# Nanobody design against a Microbacteriaceae glyoxalase-family protein

The target was a glyoxalase/fosfomycin resistance/dioxygenase domain-containing protein from Microbacteriaceae.

Target sequence: MPVRHLSRVNAGARGRAGALTQGLAYADAASYPRPMAGPIPYLSFDGTARDALEHYREVFGGDVVLHTYAEFGRDDGPEGHIAHGALQGPVDVFASDAAPGEATLELRGILFSLLGASDPATLERWFAALAETGEVIDALALKPWGDHDGQVRDRFGVTRLIGYQGSRTLDDDRSAHSVTRH

Starting nanobody, numbered sequentially along the chain: QVQLVESGGGLVQAGDSLRVSCAGSGFTGIPLTMGWFRQAPGKEREFVASILFLGLAKYADSVRGRFTISRDNAESMMYLQMNSLKPEDTAVYYCAAATLIPPDLSDPDEYDYWGQGTQVTVSS

Folding the sequences together gives this model.
Amino acid sequence: MPVRHLSRVNAGARGRAGALTQGLAYADAASYPRPMAGPIPYLSFDGTARDALEHYREVFGGDVVLHTYAEFGRDDGPEGHIAHGALQGPVDVFASDAAPGEATLELRGILFSLLGASDPATLERWFAALAETGEVIDALALKPWGDHDGQVRDRFGVTRLIGYQGSRTLDDDRSAHSVTRH
Amino acid sequence: QVQLVESGGGLVQAGDSLRVSCAGSGFTGIPLTMGWFRQAPGKEREFVASILFLGLAKYADSVRGRFTISRDNAESMMYLQMNSLKPEDTAVYYCAAATLIPPDLSDPDEYDYWGQGTQVTVSS
């Protein structure tokens, strides 16, 4: 049975942060307004960080922030490469372009969970949008245990687990609200 | 309440060095962006330097090579080491912080929190 219930961050889409960083002392006391948001992935690209973040903005919404090597006075790579980039919104992503000789993204055995991250209609839209230029690993569909989930690998090689809990039928739950999208 | 408190300002001679500090408190997490701005009498507040949570730093052209910004996230501190000070560096220096990473690190309107300022005076 896949994990079903990663909680949404109560503080909304803005201001979530949490990345693994080299050489920086990071105090992880920041994020307790709700059951924990998971870590924000910090993805390393080979010159395509801008393209990836813009793609994710098109899929998830939010704002892209890009800062180049030139802006920080870095000379260990192309001036136009991204020294730090962020998508800040419903789904937070950090990204940078690796300097020559540094490792880039290679994911095996890792899924980034968006289980319950939004209403079902939005999750269906996100899945379809990622799948358009990516690869469906497991269709977003009703499963034998009553929930919907699926897995999609996007064109940058990032695999996401997307899903939501099944609803009770309207007839079975007349005294309570039916499935609420929000 | 988020609070930023600057310290370490003072009167120095041209060519001297000075280190100003900013102590932060009340954040629910580390601010992703911190910066220093300054305002001389009769002038608008101008960008000096900013630093991201990972340590990437941006400097105004007028201070590049002379000033160094740093931060200690564990202690909620930011510093500005100012070397080779000139009379034109005379200003009130303000600490600023933003919860997110702004698209323009040099724009004061992008910063959510401000300190009260510390005076730096460089005599010739």

All structures and binding effects described here were computed, and none was measured.

## CDR3 at target V65, H67 and Q88

The first variant, I101L/P102A, had weaker predicted binding than the starting design. In the binder's CDR3, I101 had rested against target H84 and made a backbone hydrogen bond to target Q88, while the backbone of P102 bonded to target H67. The variant could not be placed reliably. Losing a branch near the backbone and a rigid proline may have loosened the loop that presented those bonds.

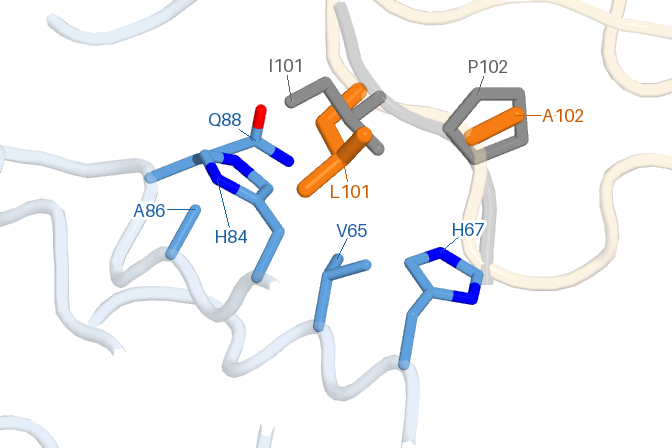
I101L/P102A overlaid on the earlier pose near target V65, H67, H84 and Q88, with old side chains in gray, new ones in orange and target residues in blue. Here and below, any dashes link polar atoms that lie close in one sampled model; the text follows the consensus of the predictions, so the two can differ.

I101T/P103Q gave a predicted gain and became the best design so far. In a different pose, T101 kept the H84 contact and the backbone bond to Q88, and added packing on target V65 and a hydrogen bond to H84. P103 had only grazed V65 and H67, whereas Q103 lay against V65 and bonded to the backbone of target V64. Both new residues seemed to suit strands that offer hydrogen-bond partners beside nonpolar surface.

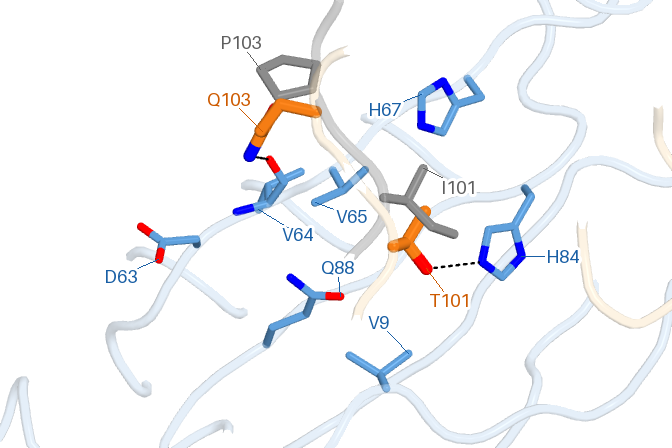
I101T/P103Q with target V64, V65, H67, H84 and Q88.

## CDR2 and CDR3 around target F72 and Y42

With L56I/T99E, predicted binding was much weaker than for the best design so far. Binder L56, in CDR2, had packed against target F72 and A83, while binder T99 had no consistent contact. No dependable pose emerged. Isoleucine may have fitted the leucine's site poorly, or the charge at 99 may have disturbed CDR3.

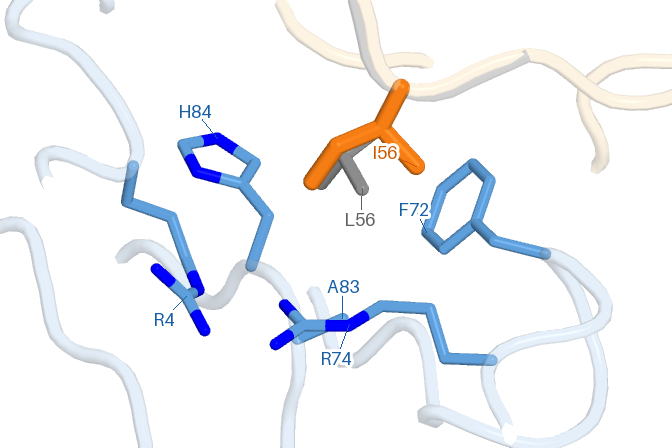
L56I overlaid on the earlier pose beside target F72, R74, A83 and H84.

T99K/Q103F/L105R also brought a large predicted loss, and its position on the target was uncertain. Phenylalanine could not reproduce a side-chain hydrogen bond from Q103 to the V64 backbone. Arginine put a charge where binder L105 had lain against the rings of target H67 and F72. Either was a plausible cause, as was the lysine at 99.

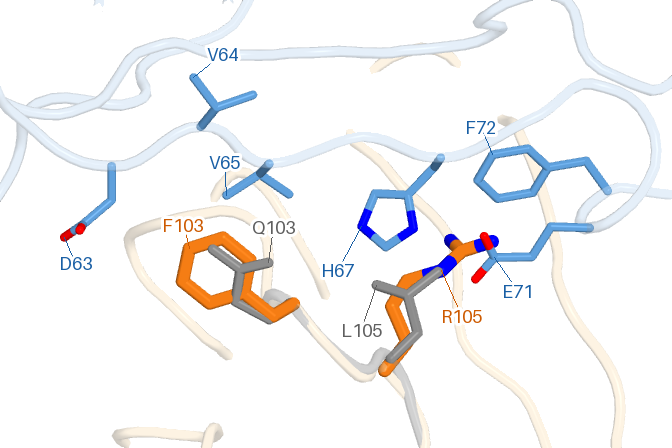
Q103F/L105R overlaid on the earlier pose near target V64, V65, H67 and F72.

Predicted binding was stronger with L54Q/S106E, which was carried forward as the best design so far. Binder L54 had been lying against target V3 and R4. After a shift in pose, Q54 hydrogen-bonded to target Y42 and H84, and neighbouring binder F53 gained packing on Y42 and target F94. An amide suits those hydroxyl and imidazole groups, which makes Q54 the likelier contributor. Position 106 had no lasting contact before or after, but an indirect effect remained possible.

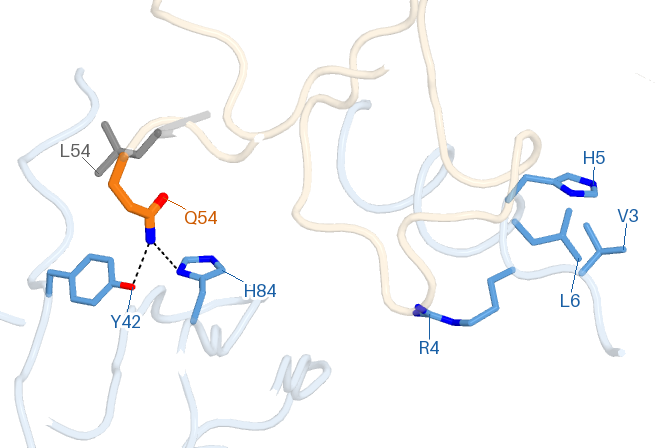
L54Q with target V3, R4, Y42 and H84.

L56V/D104G produced a large predicted loss. The pose moved, and the shorter V56 still reached target F72 but no longer A83. Binder position 104 stayed out of regular contact, although glycine could have made CDR3 more flexible. Both replacements tried at 56 branch close to the backbone, so leucine's shape may have mattered, though neither was tested alone.

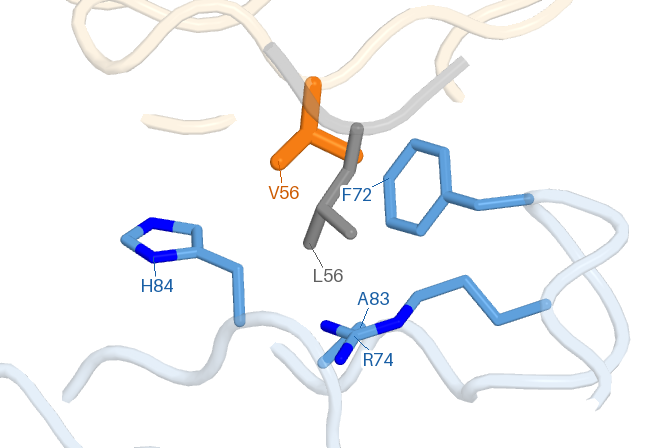
L56V beside target F72, R74, A83 and H84.

For T101Y/L105F, predicted binding was again much weaker. In the best design so far, T101 sat against target V65 and hydrogen-bonded to Q88, and L105 packed on H67 and F72. With aromatic rings at both binder positions, no convincing pose was found. The added bulk may have kept CDR3 from settling close to the strands.

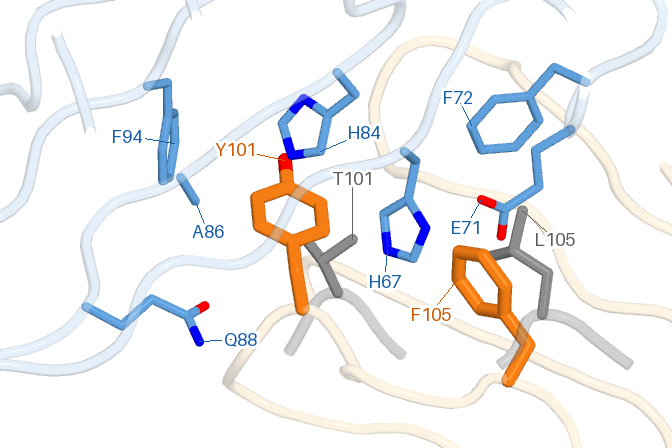
T101Y/L105F overlaid on the earlier pose near target H67, F72, H84 and Q88.

## The surface around target H84, Q88 and F94

F53M/L100E left predicted binding about the same and was not kept. Binder F53 had packed against target Y42, H84 and F94, but in the shifted pose M53 held no regular contact. Binder L100 had leaned on target R8 and Q88, while E100 only brushed Q88. The contacts did not explain why so much packing could go at no clear cost.

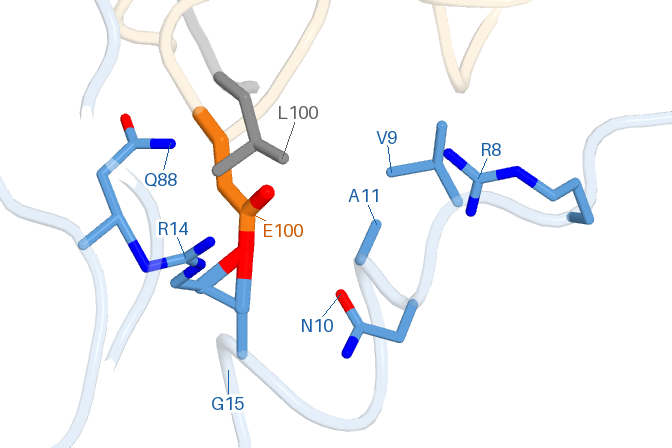
L100E near target R8, R14 and Q88.

L32I/Q54N/E110Q likewise made little predicted difference and was set aside. In CDR1, I32 packed on target F94 as L32 had, and binder position 110 remained without steady contact. The shorter N54 lost the hydrogen bonds to Y42 and H84 and only skimmed R8 and Y42. As the pose adjusted, binder T101 regained packing on H84. That may have compensated, or the Q54 bonds may have been dispensable.

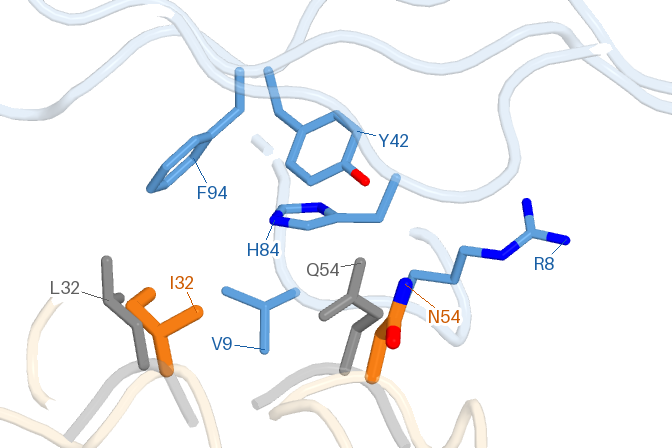
Q54N/L32I with target R8, Y42, H84 and F94.

A large predicted loss followed L52F/L105G. Binder L52 had packed against target F72 and H84, and L105 against H67 and F72, so both edits changed residues covering the same phenylalanine. The variant had no trustworthy pose. A larger ring at 52 could have crowded the site, while glycine at 105 removed the packing side chain altogether.

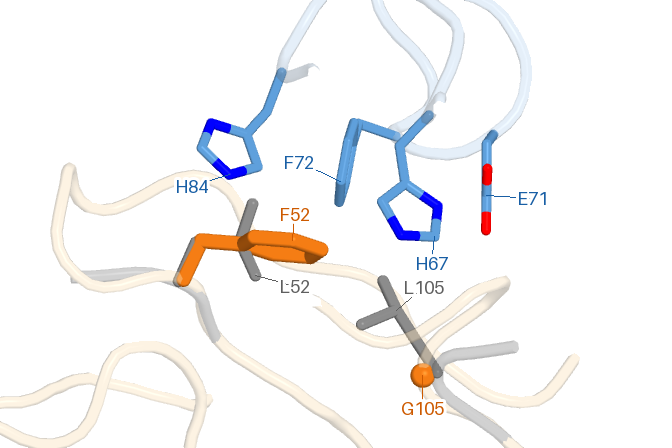
L52F/L105G overlaid on the earlier pose near target H67, F72 and H84.

Q54L/T101I/Q103P restored three starting residues, and predicted binding became much weaker. The edits removed the polar groups of Q54, T101 and Q103, which had bonded to target Y42 and H84, to Q88, and to the V64 backbone, respectively. No pose could be assigned with confidence. This supported the value of the three residues as a set, without ranking them.

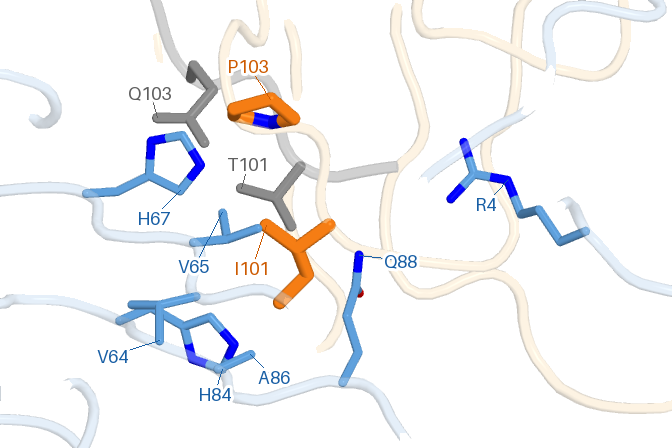
T101I/Q103P with target V64, V65, H67, H84 and Q88.

L100V/Y111H/D112L gave no clear predicted gain or loss, and the best design so far stood. The smaller V100 lost target R8 and only grazed Q88. Binder position 111 had no steady contact either way, and L112 made a faint new one with target V3. The pose shifted, bringing T101 against H84. As with glutamate earlier, reduced packing at 100 appeared tolerable.

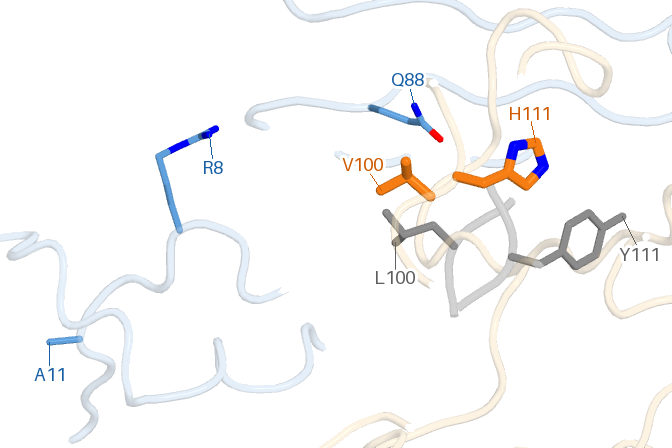
L100V/Y111H with target R8, A11 and Q88.

## CDR1, CDR2 and CDR3 at target F94, H67 and F72

G29S/L32E/A98S gave a large predicted gain and took over as the best design so far. Binder E32 packed on target F94 as leucine had, presumably through the nonpolar stem of its side chain. Positions 29 and 98 had no regular contact before or after. The pose shifted and T101 gained packing on H84, but that had also happened in variants with unchanged predicted binding. The contacts therefore did not account for the size of the gain. Altered loop shape was one possibility, and no single edit could be credited.

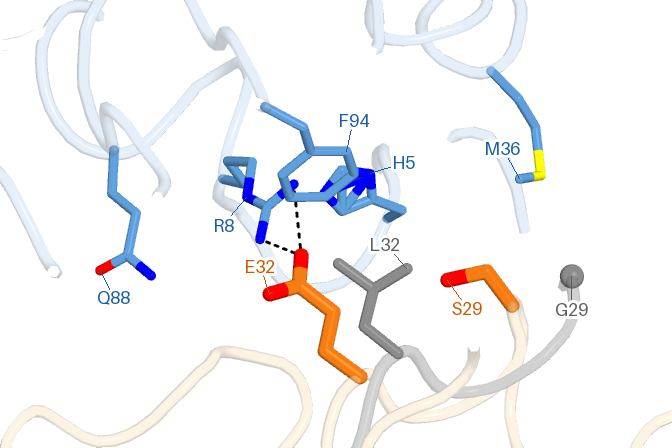
L32E/G29S with target R8, M36, Q88 and F94.

Against this design, T99G/L105N showed much weaker predicted binding. Where L105 had packed on target H67 and F72, the polar N105 made only glancing contact. Binder T101 gained a hydrogen bond to Q88 in the shifted pose, evidently without offsetting the loss. Poorer coverage of the two rings was a likely factor, although G99, itself out of contact, may also have loosened CDR3.

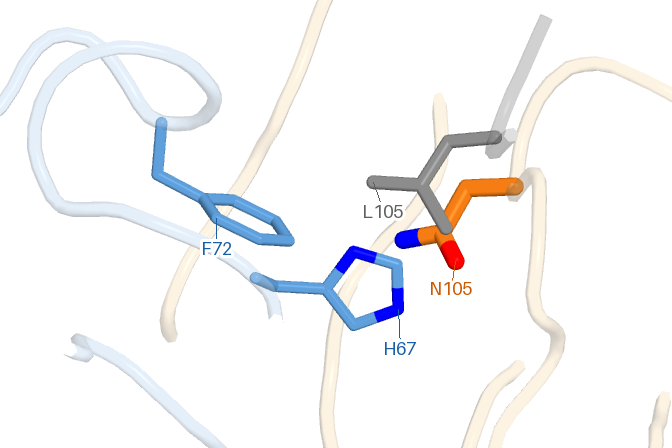
L105N beside target H67 and F72.

F53Y/T99I resulted in a large predicted loss as well. Y53 retained none of F53's packing on target Y42, H84 and F94. As the pose moved, binder E32 left F94 and hydrogen-bonded to H84 instead, while position 99 still had no steady contact. Lost packing at 53 was an incomplete explanation, since the methionine variant had lost it too at no clear cost. The added hydroxyl or the isoleucine at 99 may have been the difference.

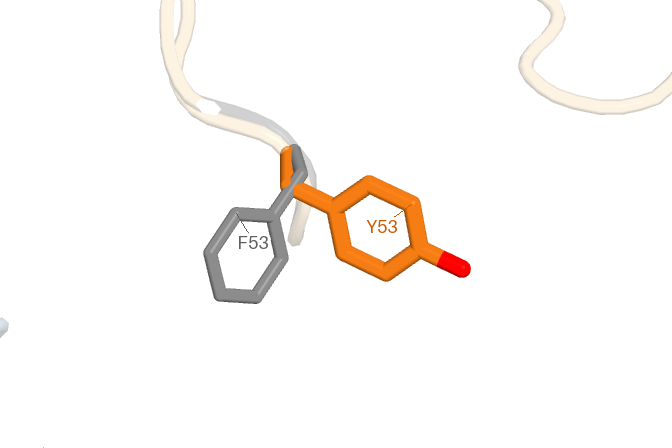
F53Y, with the old binder overlaid on the new pose and no target residue close enough to be drawn.

## The complete interface

The best design overall carried G29S/L32E/L54Q/A98S/I101T/P103Q/S106E. Its predicted binding was much stronger than that of the starting nanobody, and its interface was modelled with confidence.

Final sequence: QVQLVESGGGLVQAGDSLRVSCAGSGFTSIPETMGWFRQAPGKEREFVASILFQGLAKYADSVRGRFTISRDNAESMMYLQMNSLKPEDTAVYYCAASTLTPQDLEDPDEYDYWGQGTQVTVSS

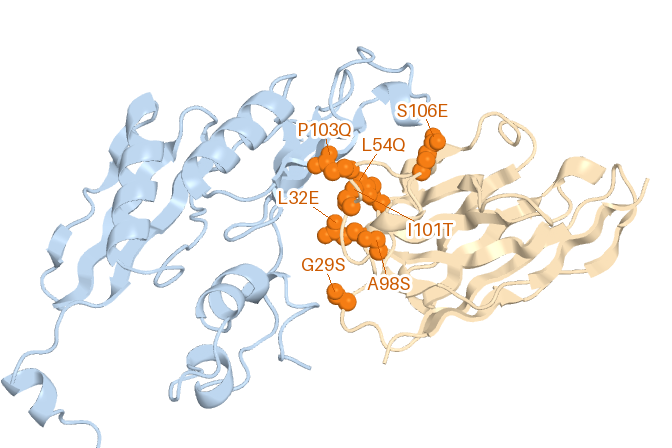
The final complex, with the target in pale blue, the binder in pale orange and side chains that differ from the start as orange spheres.

## What the target wants from a binder

The predictions favored leucines around target F72: binder L52 also reaching H84, L56 reaching A83, and L105 reaching H67. Binder K58 packed on F72 too, although its starting salt bridge to target E71 was absent from the final interface.

Along the strands, they favored polar residues. Binder Q54 bonded to Y42 and H84. The compact T101 packed on V65 and H84, with hydrogen bonds to H84 and, through its backbone, Q88. P102 supplied a backbone bond to H67, and Q103 lay on V65 while bonding to the V64 backbone.

Binder F53 covered Y42, H84 and F94, and E32 added packing on F94, its predicted gain shared with S29 and S98. Methionine at 53, asparagine at 54, and glutamate or valine at 100 all appeared in variants with little predicted change.

The predictions argued against replacing the leucines around F72, putting leucine or tyrosine at 101, losing P102 or Q103, and putting tyrosine at 53. Every variant that changed T99 also had much weaker predicted binding, despite that residue's lack of steady contact. Because edits always came in combination, these are cautions rather than isolated effects.